The target is a STAS/SEC14 domain-containing protein from Nitrospira.

Target sequence: MSYNLKVIPISEFLRSDVTGVVDLKASRELLKGLIEICAKENLDRILIDGREASSSASTVDVWTLANDLGTLGLSRDYRVAVLNRPKDDFDRMAFLELCATNRGYQLRAFRGFEEAFTWLTAGDEVGE

Starting nanobody, numbered sequentially along the chain: EVQLVESGGGLVQAGGSLRLSCVASGITVSKRALAWYRQPPGNERDWVATISRKFTFYADSVKGRFTVSRDNAKNTLYLQMNSLEPEDTATYYCWDAETRIWGQGTLVTVSS

This is the structural model for those sequences.
């Protein structure tokens, strides 16, 4: 798996472009790495653009990832938007959203860049 | 609960102006990231503009012609549309990012 990182000055969120096939192990590594960069750069908003990616994660893998979010360093103050285009990949990330939301995390699945971007700019800085 | 109600649509001639309103209840407009979308006949919804506490953004096709704003006292989001073209004909919707709620829409028809 490969990814590209870029900080977007418009809303001061971290953008990651993901391509290829992503499994549970890769998902953990990606999230942990992005959270570490956010901590270093004093950011708390992440956009994961996976419109050119697909997932091999199972339903159990998605539950496992949701259970690991805190261990990976995700704080409930963070917002993570995940962008997917194919229906199956979007549905998988919508399930991750449900699992994450049940644990108090702000992670959401989107099909459109502008919806994700609008949501990431919602509110003000950390500490609403 | 949360409701968004658009109004101000209608028939207008090309080159004209129109102001759309989105009256919100159940949320505070000044504290939200809100967006305008439009759906041309027979097409998908297209993003038009976003307003948040710090930022305002526009689709390239409407930059310089459309302006989004808020009236906090009336809890209302506005879309001022100038220099209208027939291609702007669409149903216009407001959208609240936090709740993902859409308004019912207001139809704008731009005639030659």
């Amino acid at each position: 798996m490969s990814y590209n990182l870029k900080v977007i000055p418009i809303s001061e969120f971290l953008r990651s472009d993901v391509t290829g096939v992503v499994d549970l192990k890769a998902s953990r590594e990606l999230l942990k790495g992005l959270i570490e960069i956010c901590a270093k750069e004093n950011l708390d908003r992440i956009l994961i653009d996976g419109r050119e990616a697909s997932s091999s994660a199972s339903t159990v893998d998605v539950w496992t990832l949701a259970n690991d979010l805190g261990t990976l360093g995700l704080s409930r103050d963070y917002r993570v938007a995940v962008l997917n285009r194919p229906k199956d990949d979007f549905d998988r990330m919508a399930f991750l959203e449900l699992c994450a939301t049940n644990r108090g995390y702000q992670l959401r699945a989107f099909r459109g860049f502008e919806e994700a971007f609008t949501w990431l700019t919602a509110g003000d800085e950390v500490g609403e | 609960e949360v409701q968004l109600v658009e109004s101000g649509g209608g028939l207008v001639q090309a080159g004209g102006s129109l102001r759309l309103s989105c009256v919100a209840s159940g949320i505070t407009v000044s504290k939200r990231a809100l967006a305008w979308y439009r759906q041309p006949p027979g097409n998908e919804r297209d993003w038009v503009a976003t307003i948040s506490r710090k930022f305002t953004f526009y689709a390239d096709s409407v930059k310089g012609r459309f302006t989004v704003s808020r009236d906090n006292a009336k809890n209302t989001l506005y879309l001022q549309m100038n220099s209208l073209e027939p291609e702007d004909t669409a149903t216009y919707y407001c959208w609240d990012a936090e709740t993902r709620i859409w308004g019912q829409g207001t139809l704008v028809t731009v005639s030659s």

All structures and binding outcomes here are computed predictions, with no experiment behind them.

Consider first Ser30→Arg, Arg53→Ser and Phe55→Val in the binder, which together are predicted to improve binding. In CDR2, Phe55 only grazes the target's Ser11, whereas the smaller valine settles against its Phe117 and Thr121, plausibly a better nonpolar fit. Position 53 trades a glancing contact with target Asp124 for equally faint ones with Thr121 and Gly123, and position 30 in CDR1 has no lasting contact either way. The binder's Ser52 gains a hydrogen bond to target Thr121, though its Lys54 now lies near the like-charged target Arg45. No swap can be credited alone, and all three enter the incumbent, the best design so far.

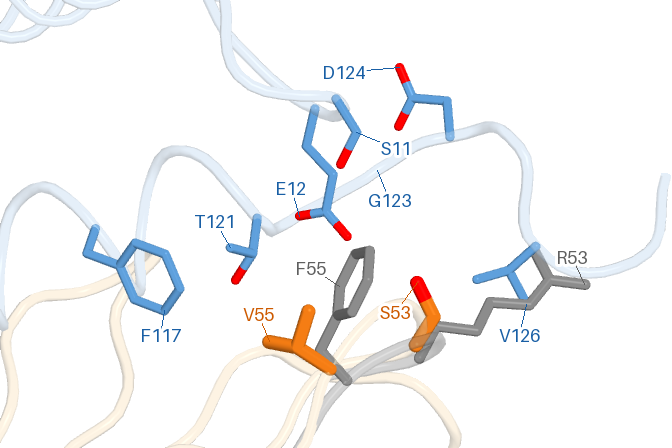
Phe55→Val and Arg53→Ser near target Phe117, Thr121 and Asp124, with old side chains gray, new ones orange and target residues blue. Dashes in these pictures mark polar contacts in a single prediction; a bond that most other predictions lack is treated as absent in the text.

With Lys31→Met, Leu34→Trp and Glu98→Lys, the predicted interaction is strongly disfavoured, and no reliable pose emerges. The binder's Glu98, in CDR3, forms salt bridges with target Arg79 and Arg108, so a lysine would put positive charge beside two arginines. That is the likeliest cause, as the binder's Lys31 and Leu34 contribute little contact here, although tryptophan could also disturb the nanobody's core.

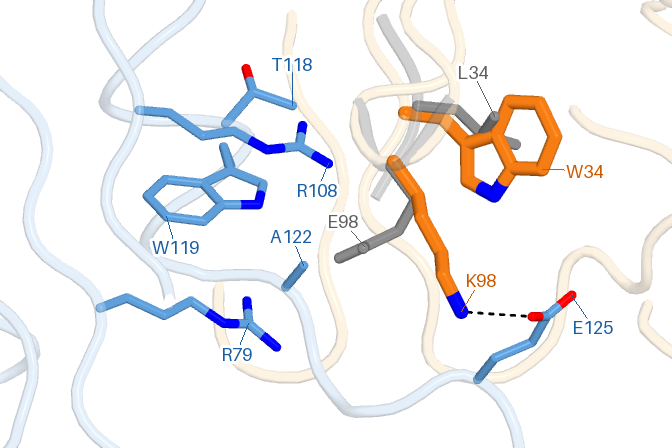
Glu98→Lys and Leu34→Trp, with target Arg79, Arg108 and Thr118.

For Ala35→Pro, Ser53→Gly and Lys54→Trp, the computed outlook is sharply negative, with no dependable placement on the target. The binder's Ala35 and Ser53 make only light contacts, but proline removes a backbone hydrogen-bond donor and glycine may loosen CDR2. Tryptophan puts a bulky, neutral ring where Lys54 rests on target Thr121. Any of these could be responsible.

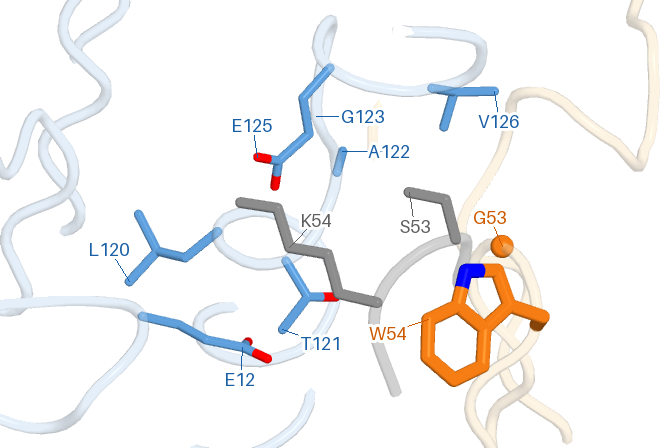
Lys54→Trp and Ser53→Gly laid onto the incumbent's pose, near target Thr121, Ala122 and Glu125.

On this prediction, Glu98→Arg with Arg100→Asn would make binding much weaker, leaving the pose uncertain. The two CDR3 residues normally meet opposite charges: Glu98 pairs with target Arg79 and Arg108, while Arg100 pairs with target Glu97 and lies against Arg108 despite their shared charge. This step reverses one binder charge and erases the other, presumably undoing both pairings.

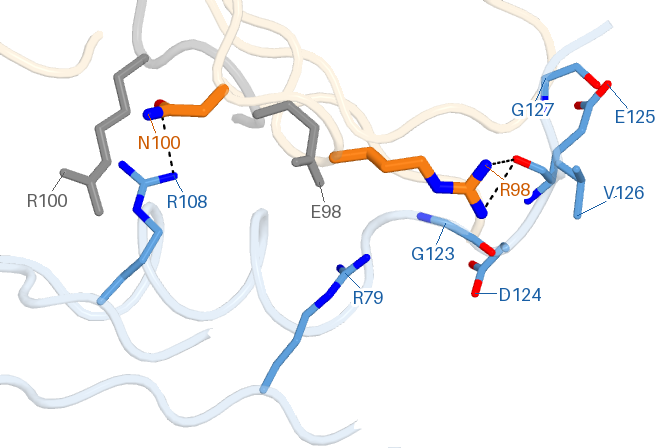
Glu98→Arg and Arg100→Asn, with target Arg79, Arg108 and Asp124.

The modelled effect of Lys54→Asn and Arg100→Met is a large drop in engagement, without a credible complex. Methionine keeps much of arginine's length but cannot form the salt bridge to target Glu97. Asparagine removes the like charge near target Arg45, yet offers less side chain to lay on Thr121. Any relief from repulsion seems insufficient to cover the losses.

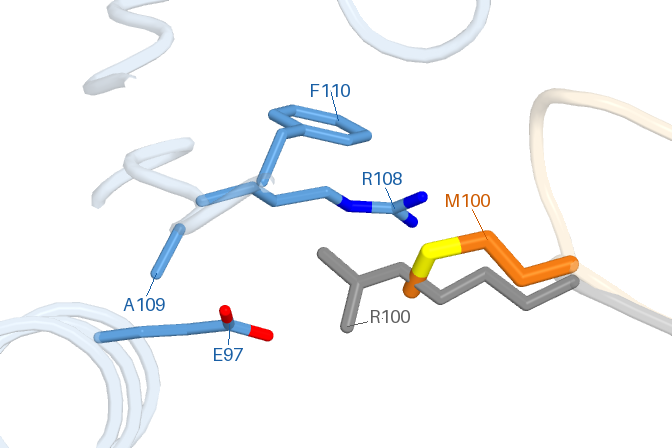
Arg100→Met laid onto the incumbent's pose, near target Glu97 and Arg108.

For Ser52→Thr and Lys54→Leu, the predicted call is binding far below the incumbent's, with no settled pose. Both binder residues sit on target Thr121. Threonine keeps the hydroxyl that lets Ser52 hydrogen-bond there, but adds a methyl that may crowd it. Leucine is branched and uncharged, perhaps a poor substitute for lysine beside the target's acidic tail.

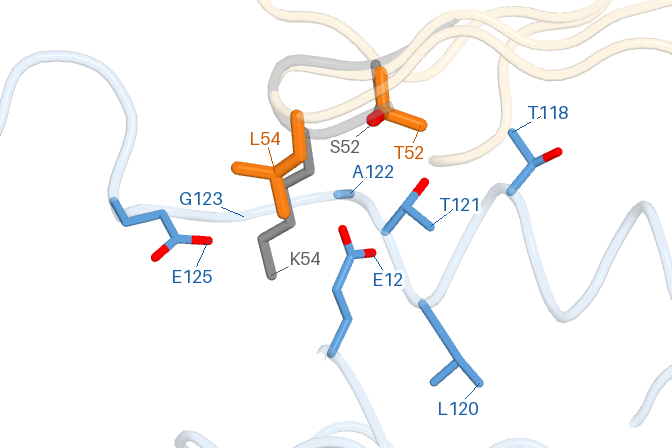
Lys54→Leu and Ser52→Thr laid onto the incumbent's pose, near target Thr121 and Glu125.

Take next Ser52→Met, Trp95→His and Arg100→Tyr, which are expected to worsen binding greatly and yield no convincing pose. Methionine lacks the hydroxyl for target Thr121, histidine offers less surface than Trp95 spreads over target Glu115 and Thr118, and tyrosine has no charge for target Glu97. With three contacts altered together, the blame cannot be divided.

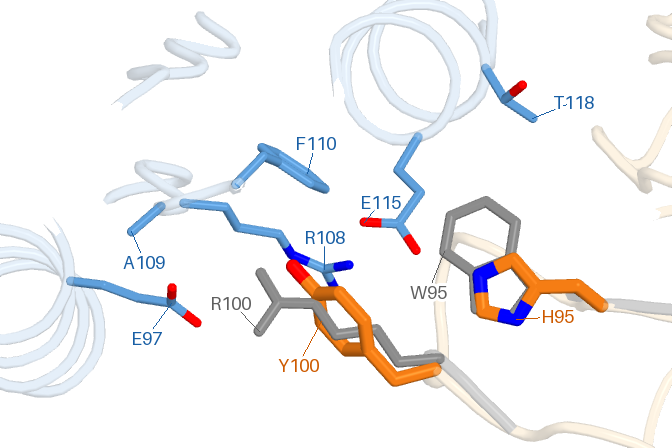
Arg100→Tyr and Trp95→His laid onto the incumbent's pose, near target Glu97, Glu115 and Thr118.

Under the Leu34→His and Thr50→Leu variant, interaction is predicted to be heavily disfavoured, and the binder finds no clear position. Its Thr50 both touches and hydrogen-bonds to target Thr118, a bond that the larger leucine cannot make. Binder Leu34 only brushes Thr118, so any harm from histidine may come through the nanobody's own packing.

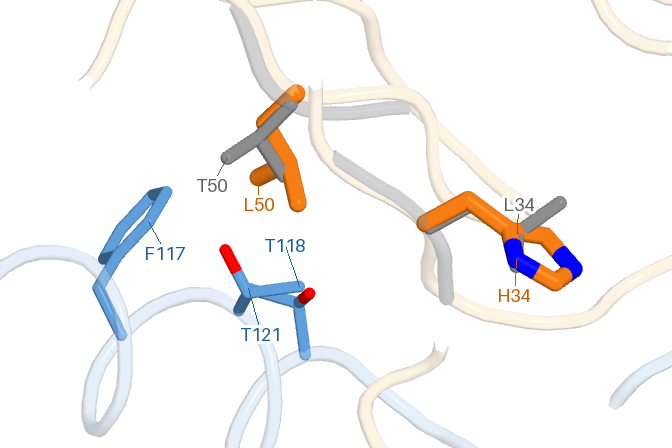
Thr50→Leu and Leu34→His laid onto the incumbent's pose, near target Phe117 and Thr118.

The predicted outlook for Ala33→Asp, Ser52→Glu and Arg100→Asn is very poor, again without a trustworthy pose. The binder's Ala33 fits against target Thr118 and Ala122, and its Ser52 against Thr121. Larger, charged side chains would probably be cramped and poorly solvated there, while asparagine gives up the salt bridge to target Glu97.

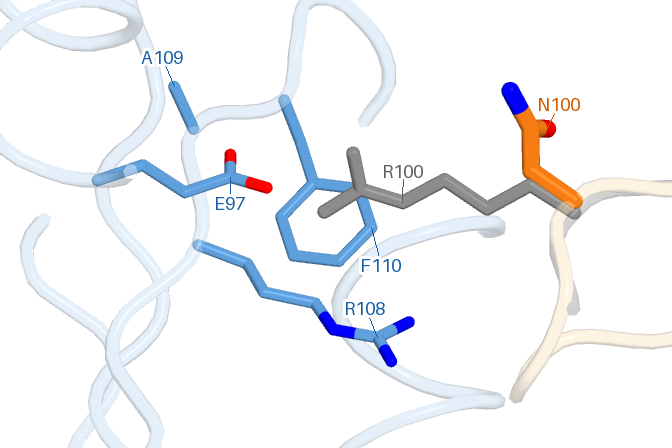
Arg100→Asn laid onto the incumbent's pose, near target Glu97 and Arg108.

Ala33→Asn, Ser52→Asn and Ala97→Asn would, by this prediction, make binding far weaker, with no well-defined complex. The binder's Ala97 nestles against target Thr118 and Trp119, and its backbone hydrogen-bonds to Arg108. All three original side chains are small and close to the target's last helix, which suggests that even neutral amides take too much room.

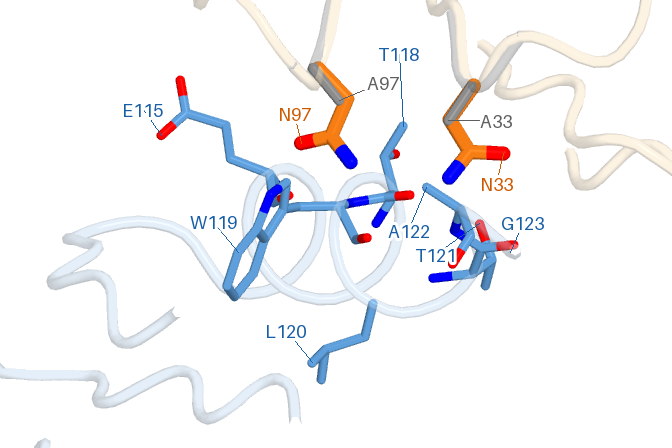
Ala97→Asn and Ala33→Asn laid onto the incumbent's pose, near target Thr118, Trp119 and Ala122.

With Ser53→Asn and Val55→Thr, modelled engagement is reduced relative to the incumbent. Asn53 merely skims target Asp124, and Thr55 loses valine's hold on target Phe117 and Thr121. Threonine has nearly valine's shape, with a hydroxyl replacing a methyl, so this patch probably prefers nonpolar carbon. The binder's Lys54 no longer sits near target Arg45, but that does not rescue the design.

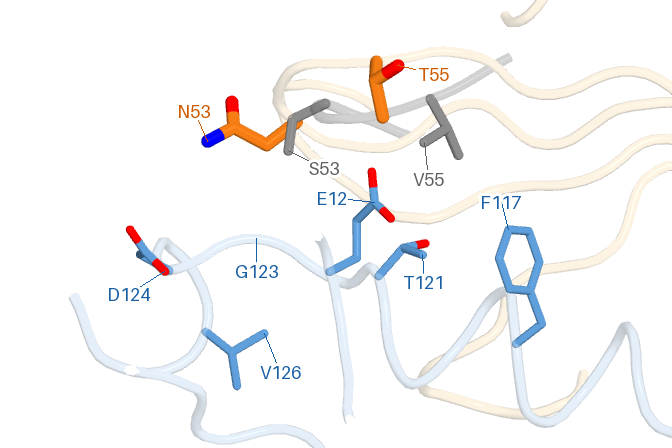
Ser53→Asn and Val55→Thr, with target Phe117, Thr121 and Asp124.

The computed call on Ala35→Gln, Ser52→Asn and Ser53→Thr is a severe weakening, with the pose unresolved. Asparagine again displaces the serine that bonds to target Thr121, and glutamine needs much more space than Ala35, which lies at the edge of contact with target Thr118. Threonine at 53 is a modest change whose own effect is hidden in this company.

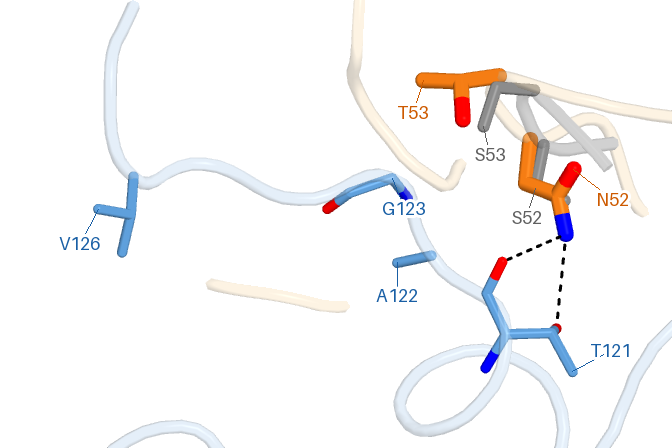
Ser53→Thr and Ser52→Asn, with target Thr121, Ala122 and Gly123.

Now consider Lys54→Arg and Arg100→Glu, predicted to worsen binding drastically and giving no reliable pose. Arginine preserves the charge and reach of the binder's Lys54. Glutamate at 100, however, faces target Glu97 with the same charge, turning a salt bridge into likely repulsion, and is the stronger suspect.

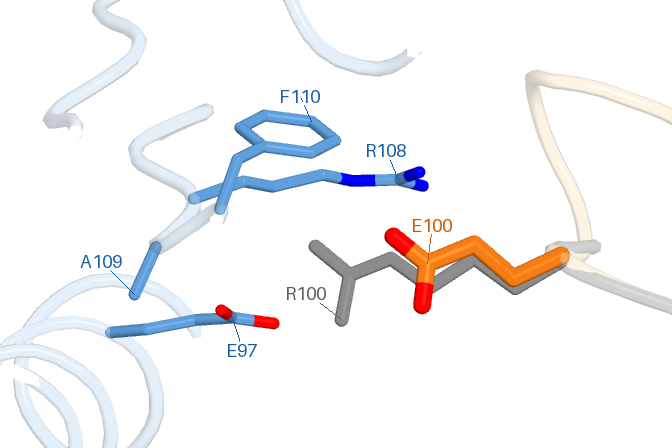
Arg100→Glu laid onto the incumbent's pose, near target Glu97 and Arg108.

Under Ser52→Thr and Val55→Arg, the predicted interaction is disfavoured. The binder shifts, and Thr52 still touches target Thr121 but loses the hydrogen bond. Arg55 abandons target Phe117 and Thr121 for a marginal contact with Glu12, again suggesting that a compact nonpolar residue belongs there. Since a pose survives with Thr52, the earlier collapse with Ser52→Thr probably owed something to Lys54→Leu.

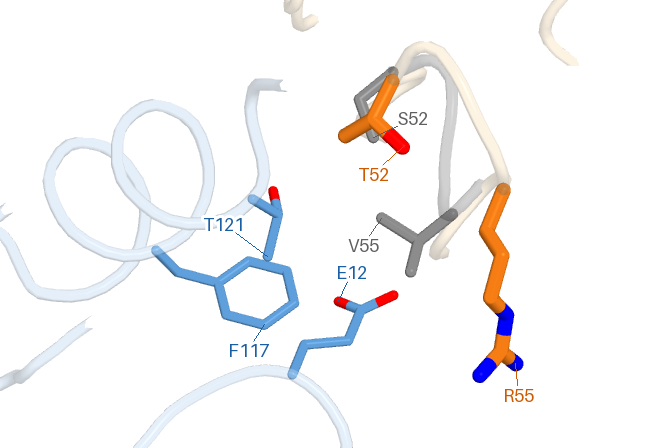
Val55→Arg and Ser52→Thr, with target Glu12, Phe117 and Thr121.

For Ala33→Gly, Ser53→Thr and Lys54→Arg, the predicted outlook is positive, and all three join the incumbent. The pose shifts, and the binder takes hold of the target's tail. Thr53 lies against target Ala122, Gly123 and Glu125 and hydrogen-bonds to the Gly123 backbone. Arg54 forms a salt bridge with target Asp44, rests on Arg45 despite the like charge, and makes a backbone-to-backbone bond with Thr121.

The binder's Lys31 now bonds to the backbone of target Gly123 and pairs with Asp124, and its Ser52 reaches target Ala122, while its Arg100 stops packing against target Arg108. Gly33 makes less contact than alanine did, but may leave room for the rearrangement. Thr53 and Arg54 each appeared in a much poorer variant earlier, so either their partners masked them or they need this combination.

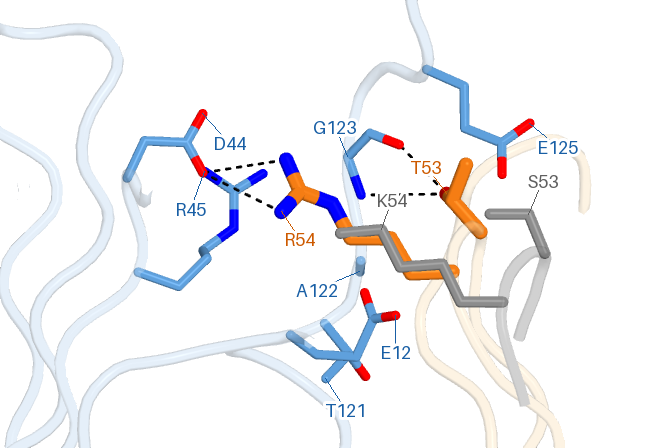
Lys54→Arg and Ser53→Thr, with target Asp44, Arg45, Thr121, Gly123 and Glu125.

On this prediction, Leu34→Ile and Phe57→Glu would make binding stronger, and both are carried forward. Ile34 grazes target Thr118 just as leucine did, and Glu57, in CDR2, leans on target Phe117 as phenylalanine did. The contacts do not explain the gain, though they show that position 57 need not be aromatic.

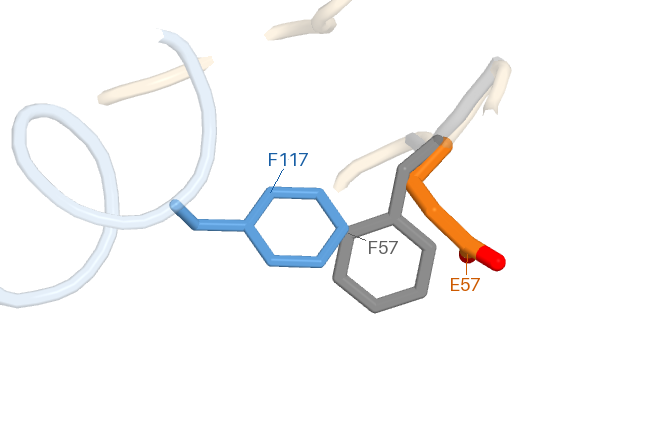
Phe57→Glu beside target Phe117.

The computed effect of Thr50→Pro and Arg100→Asp is a steep fall in engagement, with no credible pose. Proline removes the hydroxyl suited to target Thr118 and may distort the strand that carries Thr50 against Phe117. Aspartate would face target Glu97 with like charge, in place of an arginine that now also bonds to the backbone of target Ala109.

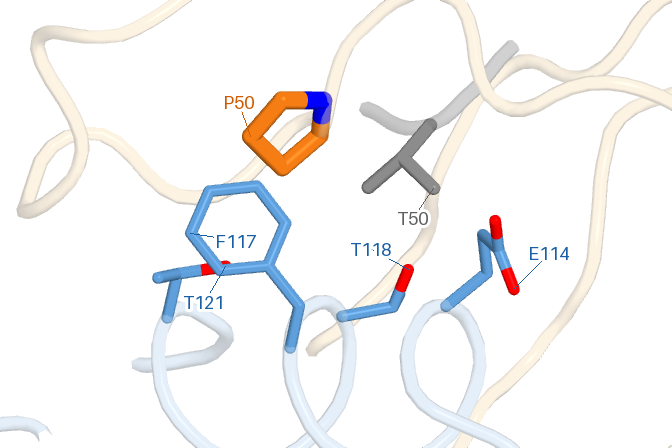
Thr50→Pro, with target Phe117 and Thr118.

For Arg54→Tyr and Glu98→Asp, the predicted call is binding much weaker than the incumbent's. The binder moves, with Tyr54 only brushing target Thr101 and Asp98 pairing with target Arg103. Gone are Arg54's links to target Asp44 and the tail, Glu98's links to target Arg79, Arg108 and Trp119, and Lys31's salt bridge to target Asp124. Aspartate may be too short despite its charge, though losing Arg54 could equally drive the move.

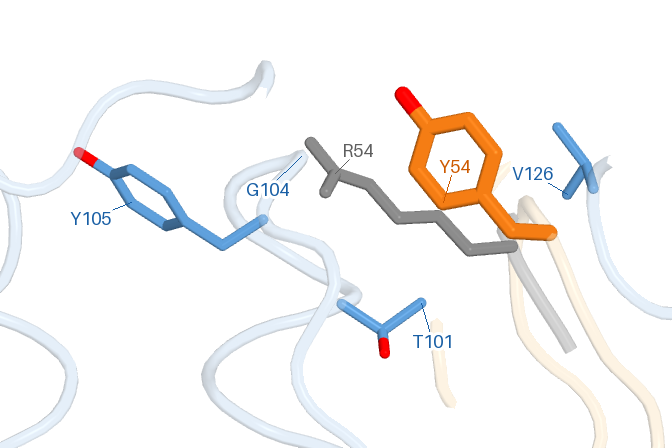
Arg54→Tyr with the old binder laid onto the new pose, near target Thr101, Gly104 and Tyr105.

The best design overall carries Ser30→Arg, Ala33→Gly, Leu34→Ile, Arg53→Thr, Lys54→Arg, Phe55→Val and Phe57→Glu. It is predicted to bind far better than the start, with a confidently modelled interface.

Final sequence: EVQLVESGGGLVQAGGSLRLSCVASGITVRKRGIAWYRQPPGNERDWVATISTRVTEYADSVKGRFTVSRDNAKNTLYLQMNSLEPEDTATYYCWDAETRIWGQGTLVTVSS

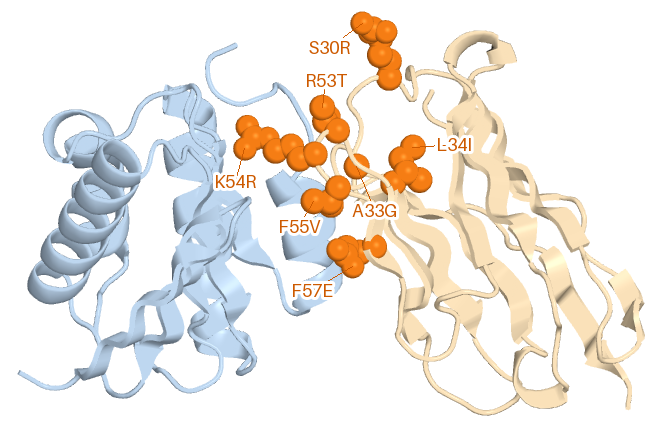
The final complex, with the target pale blue, the binder pale orange and side chains that differ from the start as orange spheres.

The predictions favour a binder that fits closely along the target helix from Glu114 to Thr121, with matched charges on either side. Binder Trp47 and Trp95 supply broad surfaces against that helix, and Thr50 and Ser52 supply small hydroxyl side chains for target Thr118 and Thr121. Binder positions 33 and 97 do best kept tiny, and 55 compact and nonpolar against target Phe117. In CDR3, the favoured residues are Glu98, for target Arg79 and Arg108, and Arg100, for target Glu97. On the other side, binder Arg54 pairs with target Asp44, while Thr53 and Lys31 hold the tail around Gly123 and Asp124.

The changes to avoid appear to be reversing or removing the charges at binder positions 54, 98 and 100, adding bulk at 33, 35, 50, 52 or 97, and making 55 polar. Every swap came with others, so these preferences are inferred from recurring patterns and modelled contacts.